Student: How does an antibody grip a surface where charged and polar side chains mix with exposed backbone and hydrophobic groups? The target is a helix-turn-helix transcriptional regulator from Elizabethkingia: MSIKDRYISLRDEKGVTNYVVSDNTGIQSSSLGRLEKGQVKHPSEKTIAALAKFFDVNEDWLRTGNGEKRDDMKKSDLYKIVYAATMDALRDFNKDRIKDKTK

The starting antibody Fv is: VH: QVQLVQSGAEVKKPGSSVKVSCKASGYTSDHYRMSWVRQAPGQGLEWIGGIRTFSDTINYNAKFQGRVTITVDKSTTTAYMELSSLRSEDTAVYFCARREYNRADDIKDVWGQGTTVTVSS VL: DIQMTQSPSSLSASVGDRVTITCKASQSIDNHLAWYQQKPGKAPKFLIYAENRLQSGVPDRFSGSGSGTDFTLTISSLQPEDFATYFCQQEYTSTYTFGQGTKLEIK

Modelled complex:
Amino acid sequence: MSIKDRYISLRDEKGVTNYVVSDNTGIQSSSLGRLEKGQVKHPSEKTIAALAKFFDVNEDWLRTGNGEKRDDMKKSDLYKIVYAATMDALRDFNKDRIKDKTK
Amino acid sequence: QVQLVQSGAEVKKPGSSVKVSCKASGYTSDHYRMSWVRQAPGQGLEWIGGIRTFSDTINYNAKFQGRVTITVDKSTTTAYMELSSLRSEDTAVYFCARREYNRADDIKDVWGQGTTVTVSS
Amino acid sequence: DIQMTQSPSSLSASVGDRVTITCKASQSIDNHLAWYQQKPGKAPKFLIYAENRLQSGVPDRFSGSGSGTDFTLTISSLQPEDFATYFCQQEYTSTYTFGQGTKLEIK
Repeated sequence: MSIKDRYISLRDEKGVTNYVVSDNTGIQSSSLGRLEKGQVKHPSEKTIAALAKFFDVNEDWLRTGNGEKRDDMKKSDLYKIVYAATMDALRDFNKDRIKDKTK
Repeated sequence: QVQLVQSGAEVKKPGSSVKVSCKASGYTSDHYRMSWVRQAPGQGLEWIGGIRTFSDTINYNAKFQGRVTITVDKSTTTAYMELSSLRSEDTAVYFCARREYNRADDIKDVWGQGTTVTVSS
Repeated sequence: DIQMTQSPSSLSASVGDRVTITCKASQSIDNHLAWYQQKPGKAPKFLIYAENRLQSGVPDRFSGSGSGTDFTLTISSLQPEDFATYFCQQEYTSTYTFGQGTKLEIK
């Protein structure tokens, strides 16, 4: 899988056009066009860094296809997600208890 | 939903400086494009400069290079534009504009209410 | 810098009219053109990006066309709320520029 294939895959995954990528990163759309056509095999490190940041992927994976595409979700982020879901469930449970007592 | 609230109107003397703030409130992203745009009375829009967080770049309109500084305080989600060596022709409404990206077909483009800066003797 | 020239600078039209506003770039900007609407005392409103893509919530009577250097904003059936000033903006370079604006007035 070449870098053009990785770029096209990321763009399609995010559901964006070259215009949106260009607008967010400052990389000219013509440069992105050459990239997706396979005319650029080794983009500049600035281009790699900006694209990796925009697509939230590891630079080495974008550059070479090797290694992890993305890091695993951090433990603290998992706790935040679980905490939020737990608090929503507790809120619904307490709302039903309060309603029953007022009848 | 993001809202941009700008600092209040200012009256300044020639030669002084002004610093306009633009605070983002509501849900915000760490990744956005921010622009400063001004409009003199009865005139069109003039782009001053902007920031792209995805590439960590700041760009200025060459007309303002050397007397404008754009900064962001991420801890308060507030952007600033400082214009120095003010002249009467700098009298304008100054807007901040923030563009965030949700999905391919859902660009979030939000503008502040504008800050009137009047430069007079 | 890329200079953007709008035409006409103003026009008068009636509700129901088809209106066309043009924007010319001093060099090719591919399709990196945006259109904004501004009413008096208000901030500009983002209408169209990438030359012909409507921003969410913009009525489909608005359309954009063109490429390269010559671009057009069309309102197919003018409504009372469409009386405003319209600006094009190139987004091709990192130092954006606006056209001078086109004021659309009720006849």

Tutor: It has to make up for the water it displaces, through hydrogen bonds, paired charges and close packing. All structures and outcomes here are predictions, with no measured affinities behind them. Binder residues carry HC or LC, for heavy or light chain, and are numbered sequentially along each chain; unprefixed residues are the target's.

Student: What happens with HC arginine 33 to alanine, HC tyrosine 101 to histidine and HC alanine 104 to valine?

Tutor: Predicted affinity decreases. Originally, HC Arg33 in CDR-H1 forms a salt bridge with target Asp23, while in CDR-H3, HC Tyr101 lies against Val16, Val20 and Phe54, and HC Ala104 meets Gly15 and Val16. The variant has no reliable pose, and no single change can be blamed.

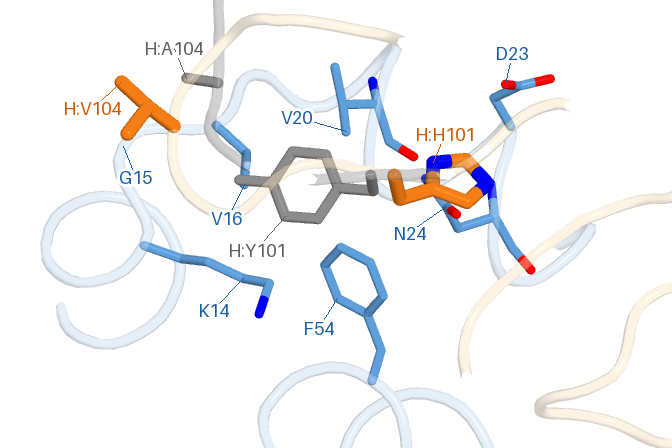
HC tyrosine 101 to histidine and alanine 104 to valine, overlaid on the earlier pose near Val16, with old side chains gray, new ones orange and target residues blue. In every panel, a dashed line is a polar contact in that particular model; the discussion ignores those that don't recur across predictions.

Student: And HC serine 55 to threonine, in CDR-H2?

Tutor: The modelled interaction stays about the same. Threonine still touches Thr25 but loses serine's hydrogen bond to its backbone. A new contact between LC Tyr92 and Ser30 may compensate.

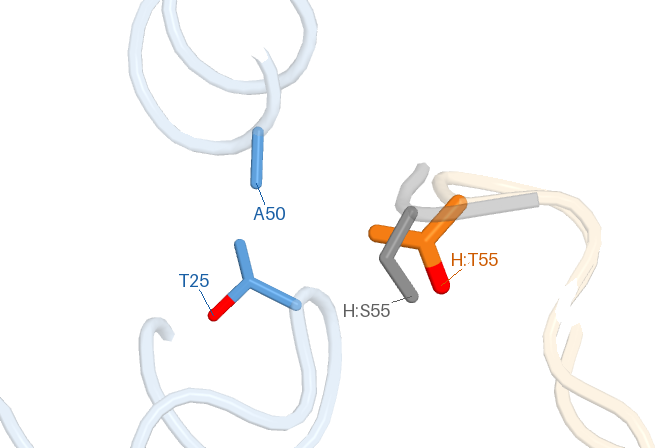
HC serine 55 to threonine, beside target Thr25 and Ala50.

Student: What about HC alanine 104 to glycine?

Tutor: Predicted affinity holds steady. The Val16 contact goes with the methyl group, while the backbone hydrogen bond moves from Gly15 to Lys14.

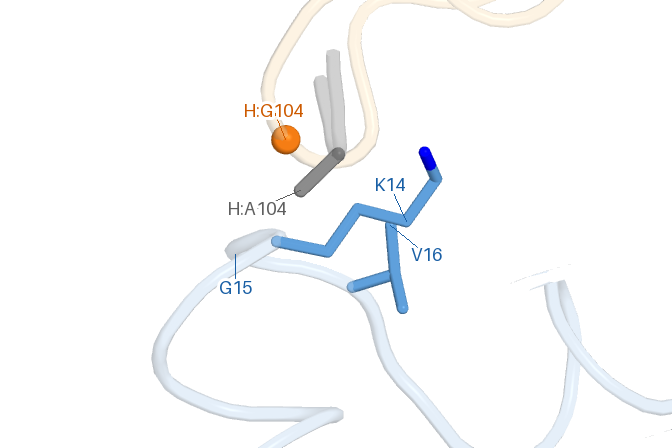
HC alanine 104 to glycine, with target Lys14, Gly15 and Val16.

Student: And HC tyrosine 101 to glutamate?

Tutor: The modelled interaction gets weaker, so the start remains the working design. The variant cannot be placed confidently, but a carboxylate plausibly suits the hydrophobic Val16, Val20 and Phe54 less than a ring does.

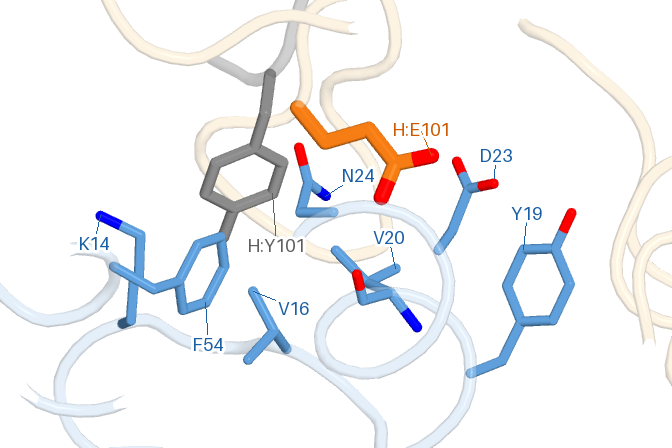
HC tyrosine 101 to glutamate, overlaid on the earlier pose near target Val16, Val20 and Phe54.

Student: How about HC phenylalanine 54 to leucine, HC threonine 57 to isoleucine and LC threonine 93 to aspartate?

Tutor: Predicted affinity increases greatly, and all three enter the working design. In CDR-H2, HC Leu54 keeps the old ring's contact with target Phe54, giving up Asn24 and Lys53. HC Ile57 packs against Gly26 and Lys46, where threonine had no lasting contact, and LC Asp93 in CDR-L3 just grazes Gln28. The pose shifts: HC His31 gains a hydrogen bond to Asn24 and HC Arg52 a salt bridge to Asp23, while HC Asp56 loses its bridge to Lys53. This variant alone cannot apportion the credit.

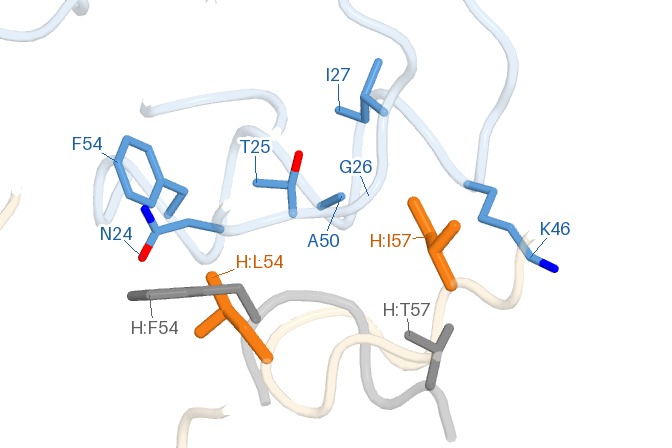
HC phenylalanine 54 to leucine and threonine 57 to isoleucine, with target Gly26, Lys46 and Phe54.

Student: What comes of HC arginine 52 to serine, HC serine 55 to phenylalanine and LC glutamate 91 to leucine?

Tutor: The modelled interaction gets weaker, in a different pose. HC Ser52 bonds to Asn24 in place of arginine's links to Asp23, HC Phe55 lacks the hydroxyl that bound the Thr25 backbone, and LC Leu91 drops the hydrogen bond to Tyr19. These polar losses may share the blame.

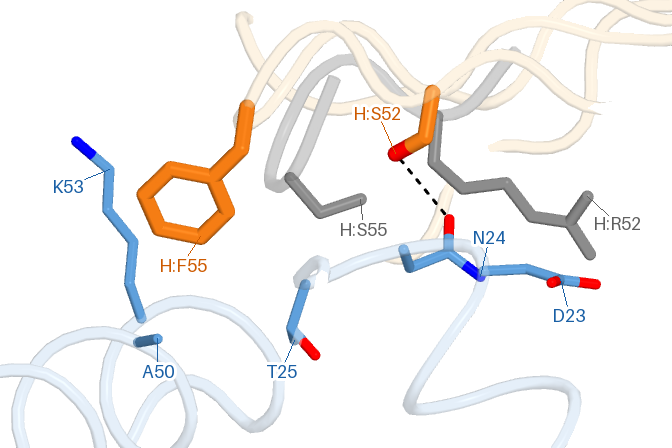
HC arginine 52 to serine and serine 55 to phenylalanine near target Asp23 and Thr25, with the old binder overlaid on the new pose.

Student: And HC isoleucine 57 to glutamine?

Tutor: Predicted affinity decreases sharply. Glutamine only brushes Gly26 and leaves Lys46; the pose shifts, and the recently gained bonds to Asn24 and Asp23 disappear. Hydrophobic packing here seems to hold the wider arrangement in place.

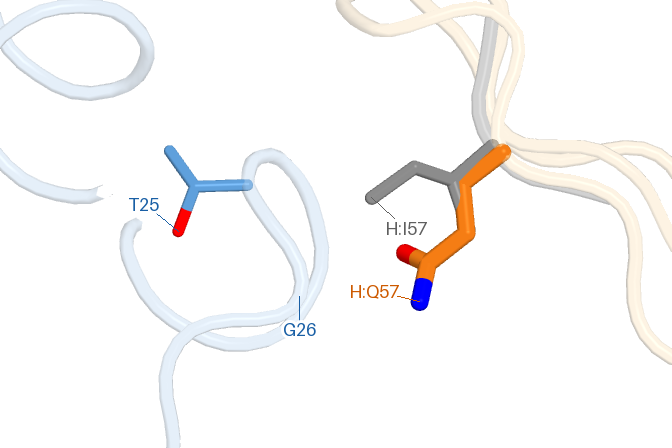
HC isoleucine 57 to glutamine near target Thr25 and Gly26, with the old binder overlaid on the new pose.

Student: What does HC tyrosine 101 to histidine do alone?

Tutor: It makes the modelled interaction much weaker. In the working design, tyrosine now hydrogen-bonds to both the side chain and backbone of Asp23. The shorter histidine keeps only the side-chain bond, and HC His31 loses Asn24. Those losses may matter in this particular design.

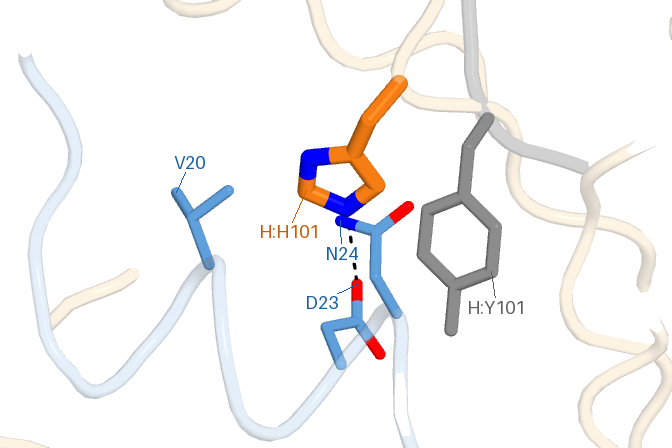
HC tyrosine 101 to histidine, with target Val20, Asp23 and Asn24.

Student: And HC arginine 52 to tryptophan?

Tutor: The modelled interaction gets much stronger, and tryptophan joins the working design. It gives up the Asp23 salt bridge but keeps the hydrogen bond to that backbone, and covers Asn24 as well as Thr25 and Gly26. HC Ile57 also reaches Ile27. Glycine leaves the backbone accessible, which probably suits a broad, flat ring carrying its own hydrogen-bond donor.

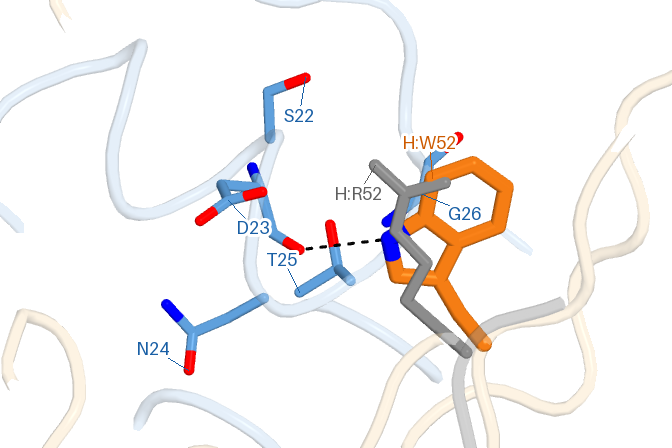
HC arginine 52 to tryptophan, beside target Ser22 through Gly26.

Student: What about HC histidine 31 to asparagine, HC serine 55 to threonine and HC tyrosine 101 to histidine?

Tutor: Predicted affinity is essentially unchanged, and none is kept. HC Asn31 lets go of Asn24, HC Thr55 preserves serine's contacts, and HC His101 again misses the Asp23 backbone. The contacts don't explain why histidine is now tolerated; HC Trp52 or the accompanying changes may cushion it.

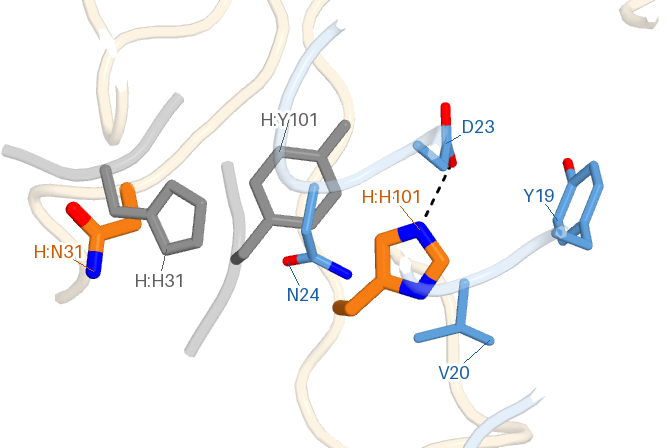
HC tyrosine 101 to histidine and histidine 31 to asparagine, with target Asp23 and Asn24.

Student: And HC alanine 104 to valine?

Tutor: There is no clear change in predicted affinity. Valine keeps the contact with target Phe54 and adds Val16, but loses a backbone hydrogen bond to Asn24, perhaps an even trade.

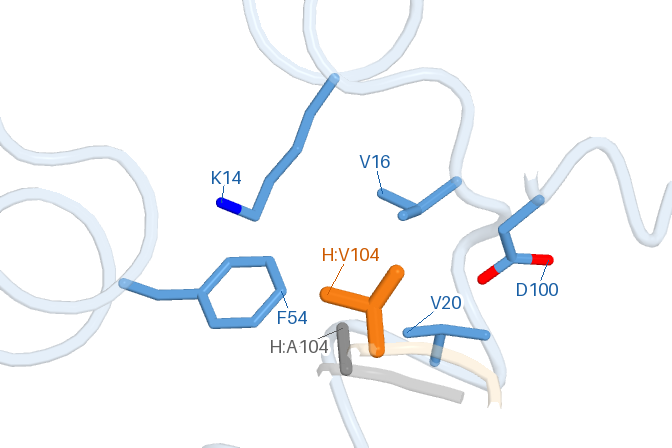
HC alanine 104 to valine near target Val16 and Phe54, with the old binder overlaid on the new pose.

Student: How do HC histidine 31 to asparagine, LC serine 94 to aspartate and LC tyrosine 96 to tryptophan fare?

Tutor: Together they decrease predicted affinity. HC Asn31 loses histidine's hydrogen bonds to Asn24, and LC Asp94 loses a backbone bond to Gln28. Neither ring at LC 96 steadily touches the target, so any effect there is probably indirect. The cause remains unresolved.

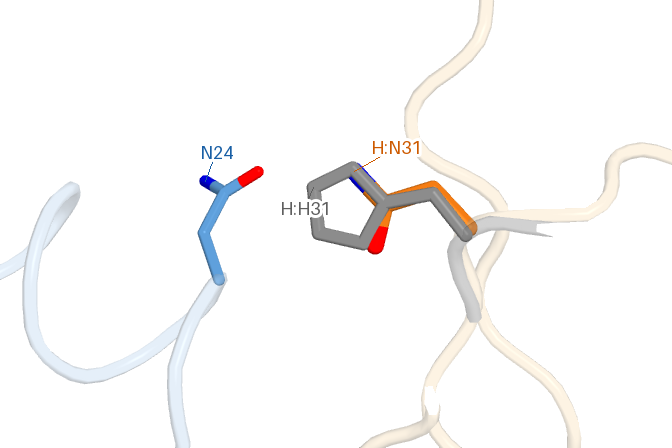
HC histidine 31 to asparagine, beside target Asn24.

Student: And LC serine 94 to aspartate by itself?

Tutor: The modelled interaction is about as strong as before. Packing against Gln28 survives without the hydrogen bond, so this change alone doesn't account for the previous decrease.

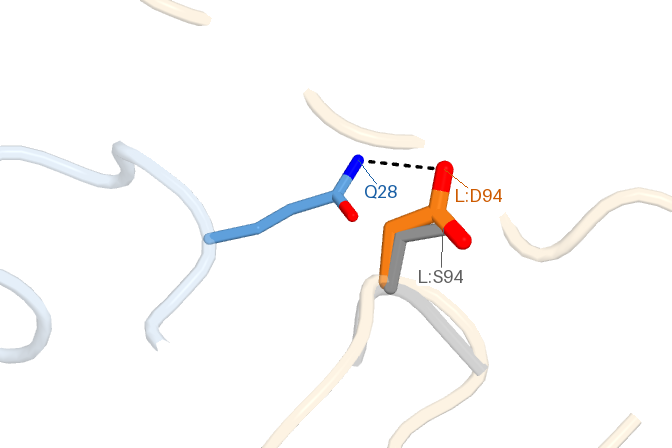
LC serine 94 to aspartate, beside target Gln28.

Student: What about HC leucine 54 to aspartate, LC histidine 32 to glutamate and LC tyrosine 92 to alanine?

Tutor: Predicted affinity decreases steeply. HC Asp54 trades packing against target Lys53 and Phe54 for a backbone hydrogen bond to Lys53. LC Glu32 in CDR-L1 keeps Tyr19 and Ser29 but loses Asn18, and LC Ala92 no longer covers Ser29 and Ser30. HC His31 also loses Asn24. Reduced packing across both chains is a plausible cause.

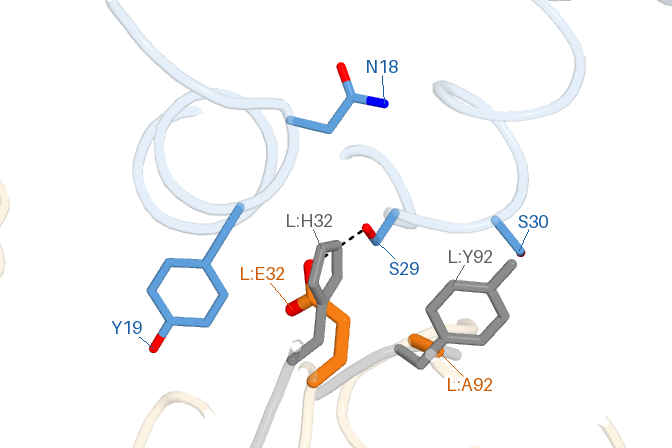
LC histidine 32 to glutamate and tyrosine 92 to alanine, with target Asn18, Tyr19, Ser29 and Ser30.

Student: And HC serine 55 to threonine alone, in this working design?

Tutor: It leaves predicted affinity about level. Both small hydroxyl residues bond to the Thr25 backbone and fit against Thr25 and Ala50. Serine stays.

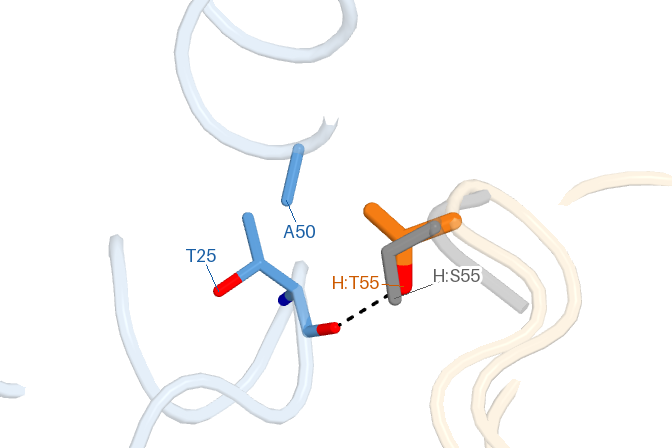
HC serine 55 to threonine, with target Thr25 and Ala50.

Student: What follows from HC tryptophan 52 to asparagine, HC isoleucine 57 to tyrosine and LC glutamate 91 to asparagine?

Tutor: The modelled interaction gets far weaker. HC Asn52 still bonds to the target backbone but packs only against Thr25. HC Tyr57 retains isoleucine's partners, LC Asn91 loses the hydrogen bond to Tyr19, and HC His31 leaves Asn24. Losing tryptophan's broad coverage probably contributes, though it isn't isolated here.

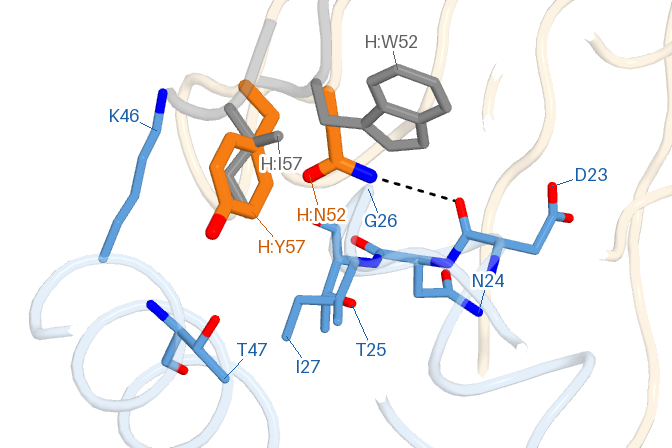
HC tryptophan 52 to asparagine and isoleucine 57 to tyrosine, with target Asp23 through Ile27 and Lys46.

Student: And LC serine 94 to arginine?

Tutor: Predicted affinity hardly moves. Arginine keeps serine's packing and backbone hydrogen bond with Gln28. Either charge is tolerated, suggesting that this side chain matters little.

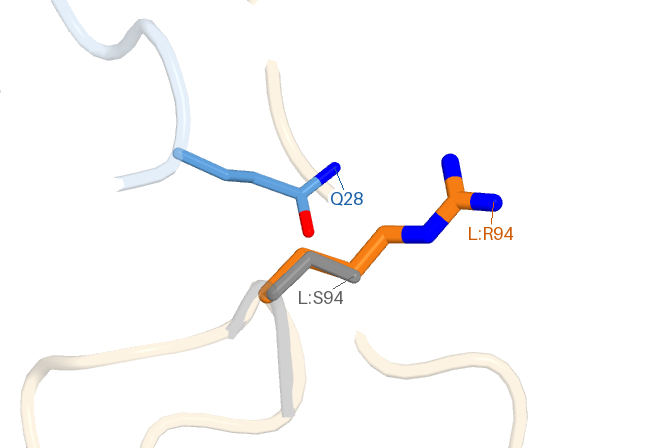
LC serine 94 to arginine, beside target Gln28.

Student: Which design comes out best overall?

Tutor: The one combining HC Trp52, HC Leu54, HC Ile57 and LC Asp93. Its modelled interaction is far stronger than the start's, and its interface is confidently predicted: VH: QVQLVQSGAEVKKPGSSVKVSCKASGYTSDHYRMSWVRQAPGQGLEWIGGIWTLSDIINYNAKFQGRVTITVDKSTTTAYMELSSLRSEDTAVYFCARREYNRADDIKDVWGQGTTVTVSS VL: DIQMTQSPSSLSASVGDRVTITCKASQSIDNHLAWYQQKPGKAPKFLIYAENRLQSGVPDRFSGSGSGTDFTLTISSLQPEDFATYFCQQEYDSTYTFGQGTKLEIK

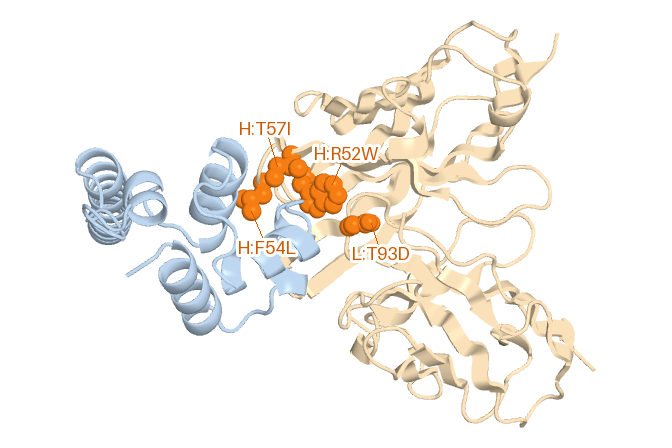
The final complex, with the target pale blue, the binder pale orange and side chains that differ from the start as orange spheres.

Student: So what does this target want from a binder?

Tutor: The predictions favor close hydrophobic packing from CDR-H2 over target Asn24 through Ile27, with tryptophan at HC 52 and isoleucine at HC 57, each supported by a single change. A small hydroxyl residue suits HC 55, and tyrosine, bonding to Asp23, is the safer choice at HC 101. HC Arg33 and HC Arg99 pair with that same aspartate.

Evidence from combined changes, which is less certain, favors leucine at HC 54 against target Lys53 and Phe54, and LC His32, LC Glu91 and LC Tyr92 around Tyr19, Ser29 and Ser30. HC 104 accepts small side chains, and LC 94 either charge. The predictions argue against glutamine at HC 57, glutamate at HC 101, and replacing several packing side chains with small or acidic ones at once.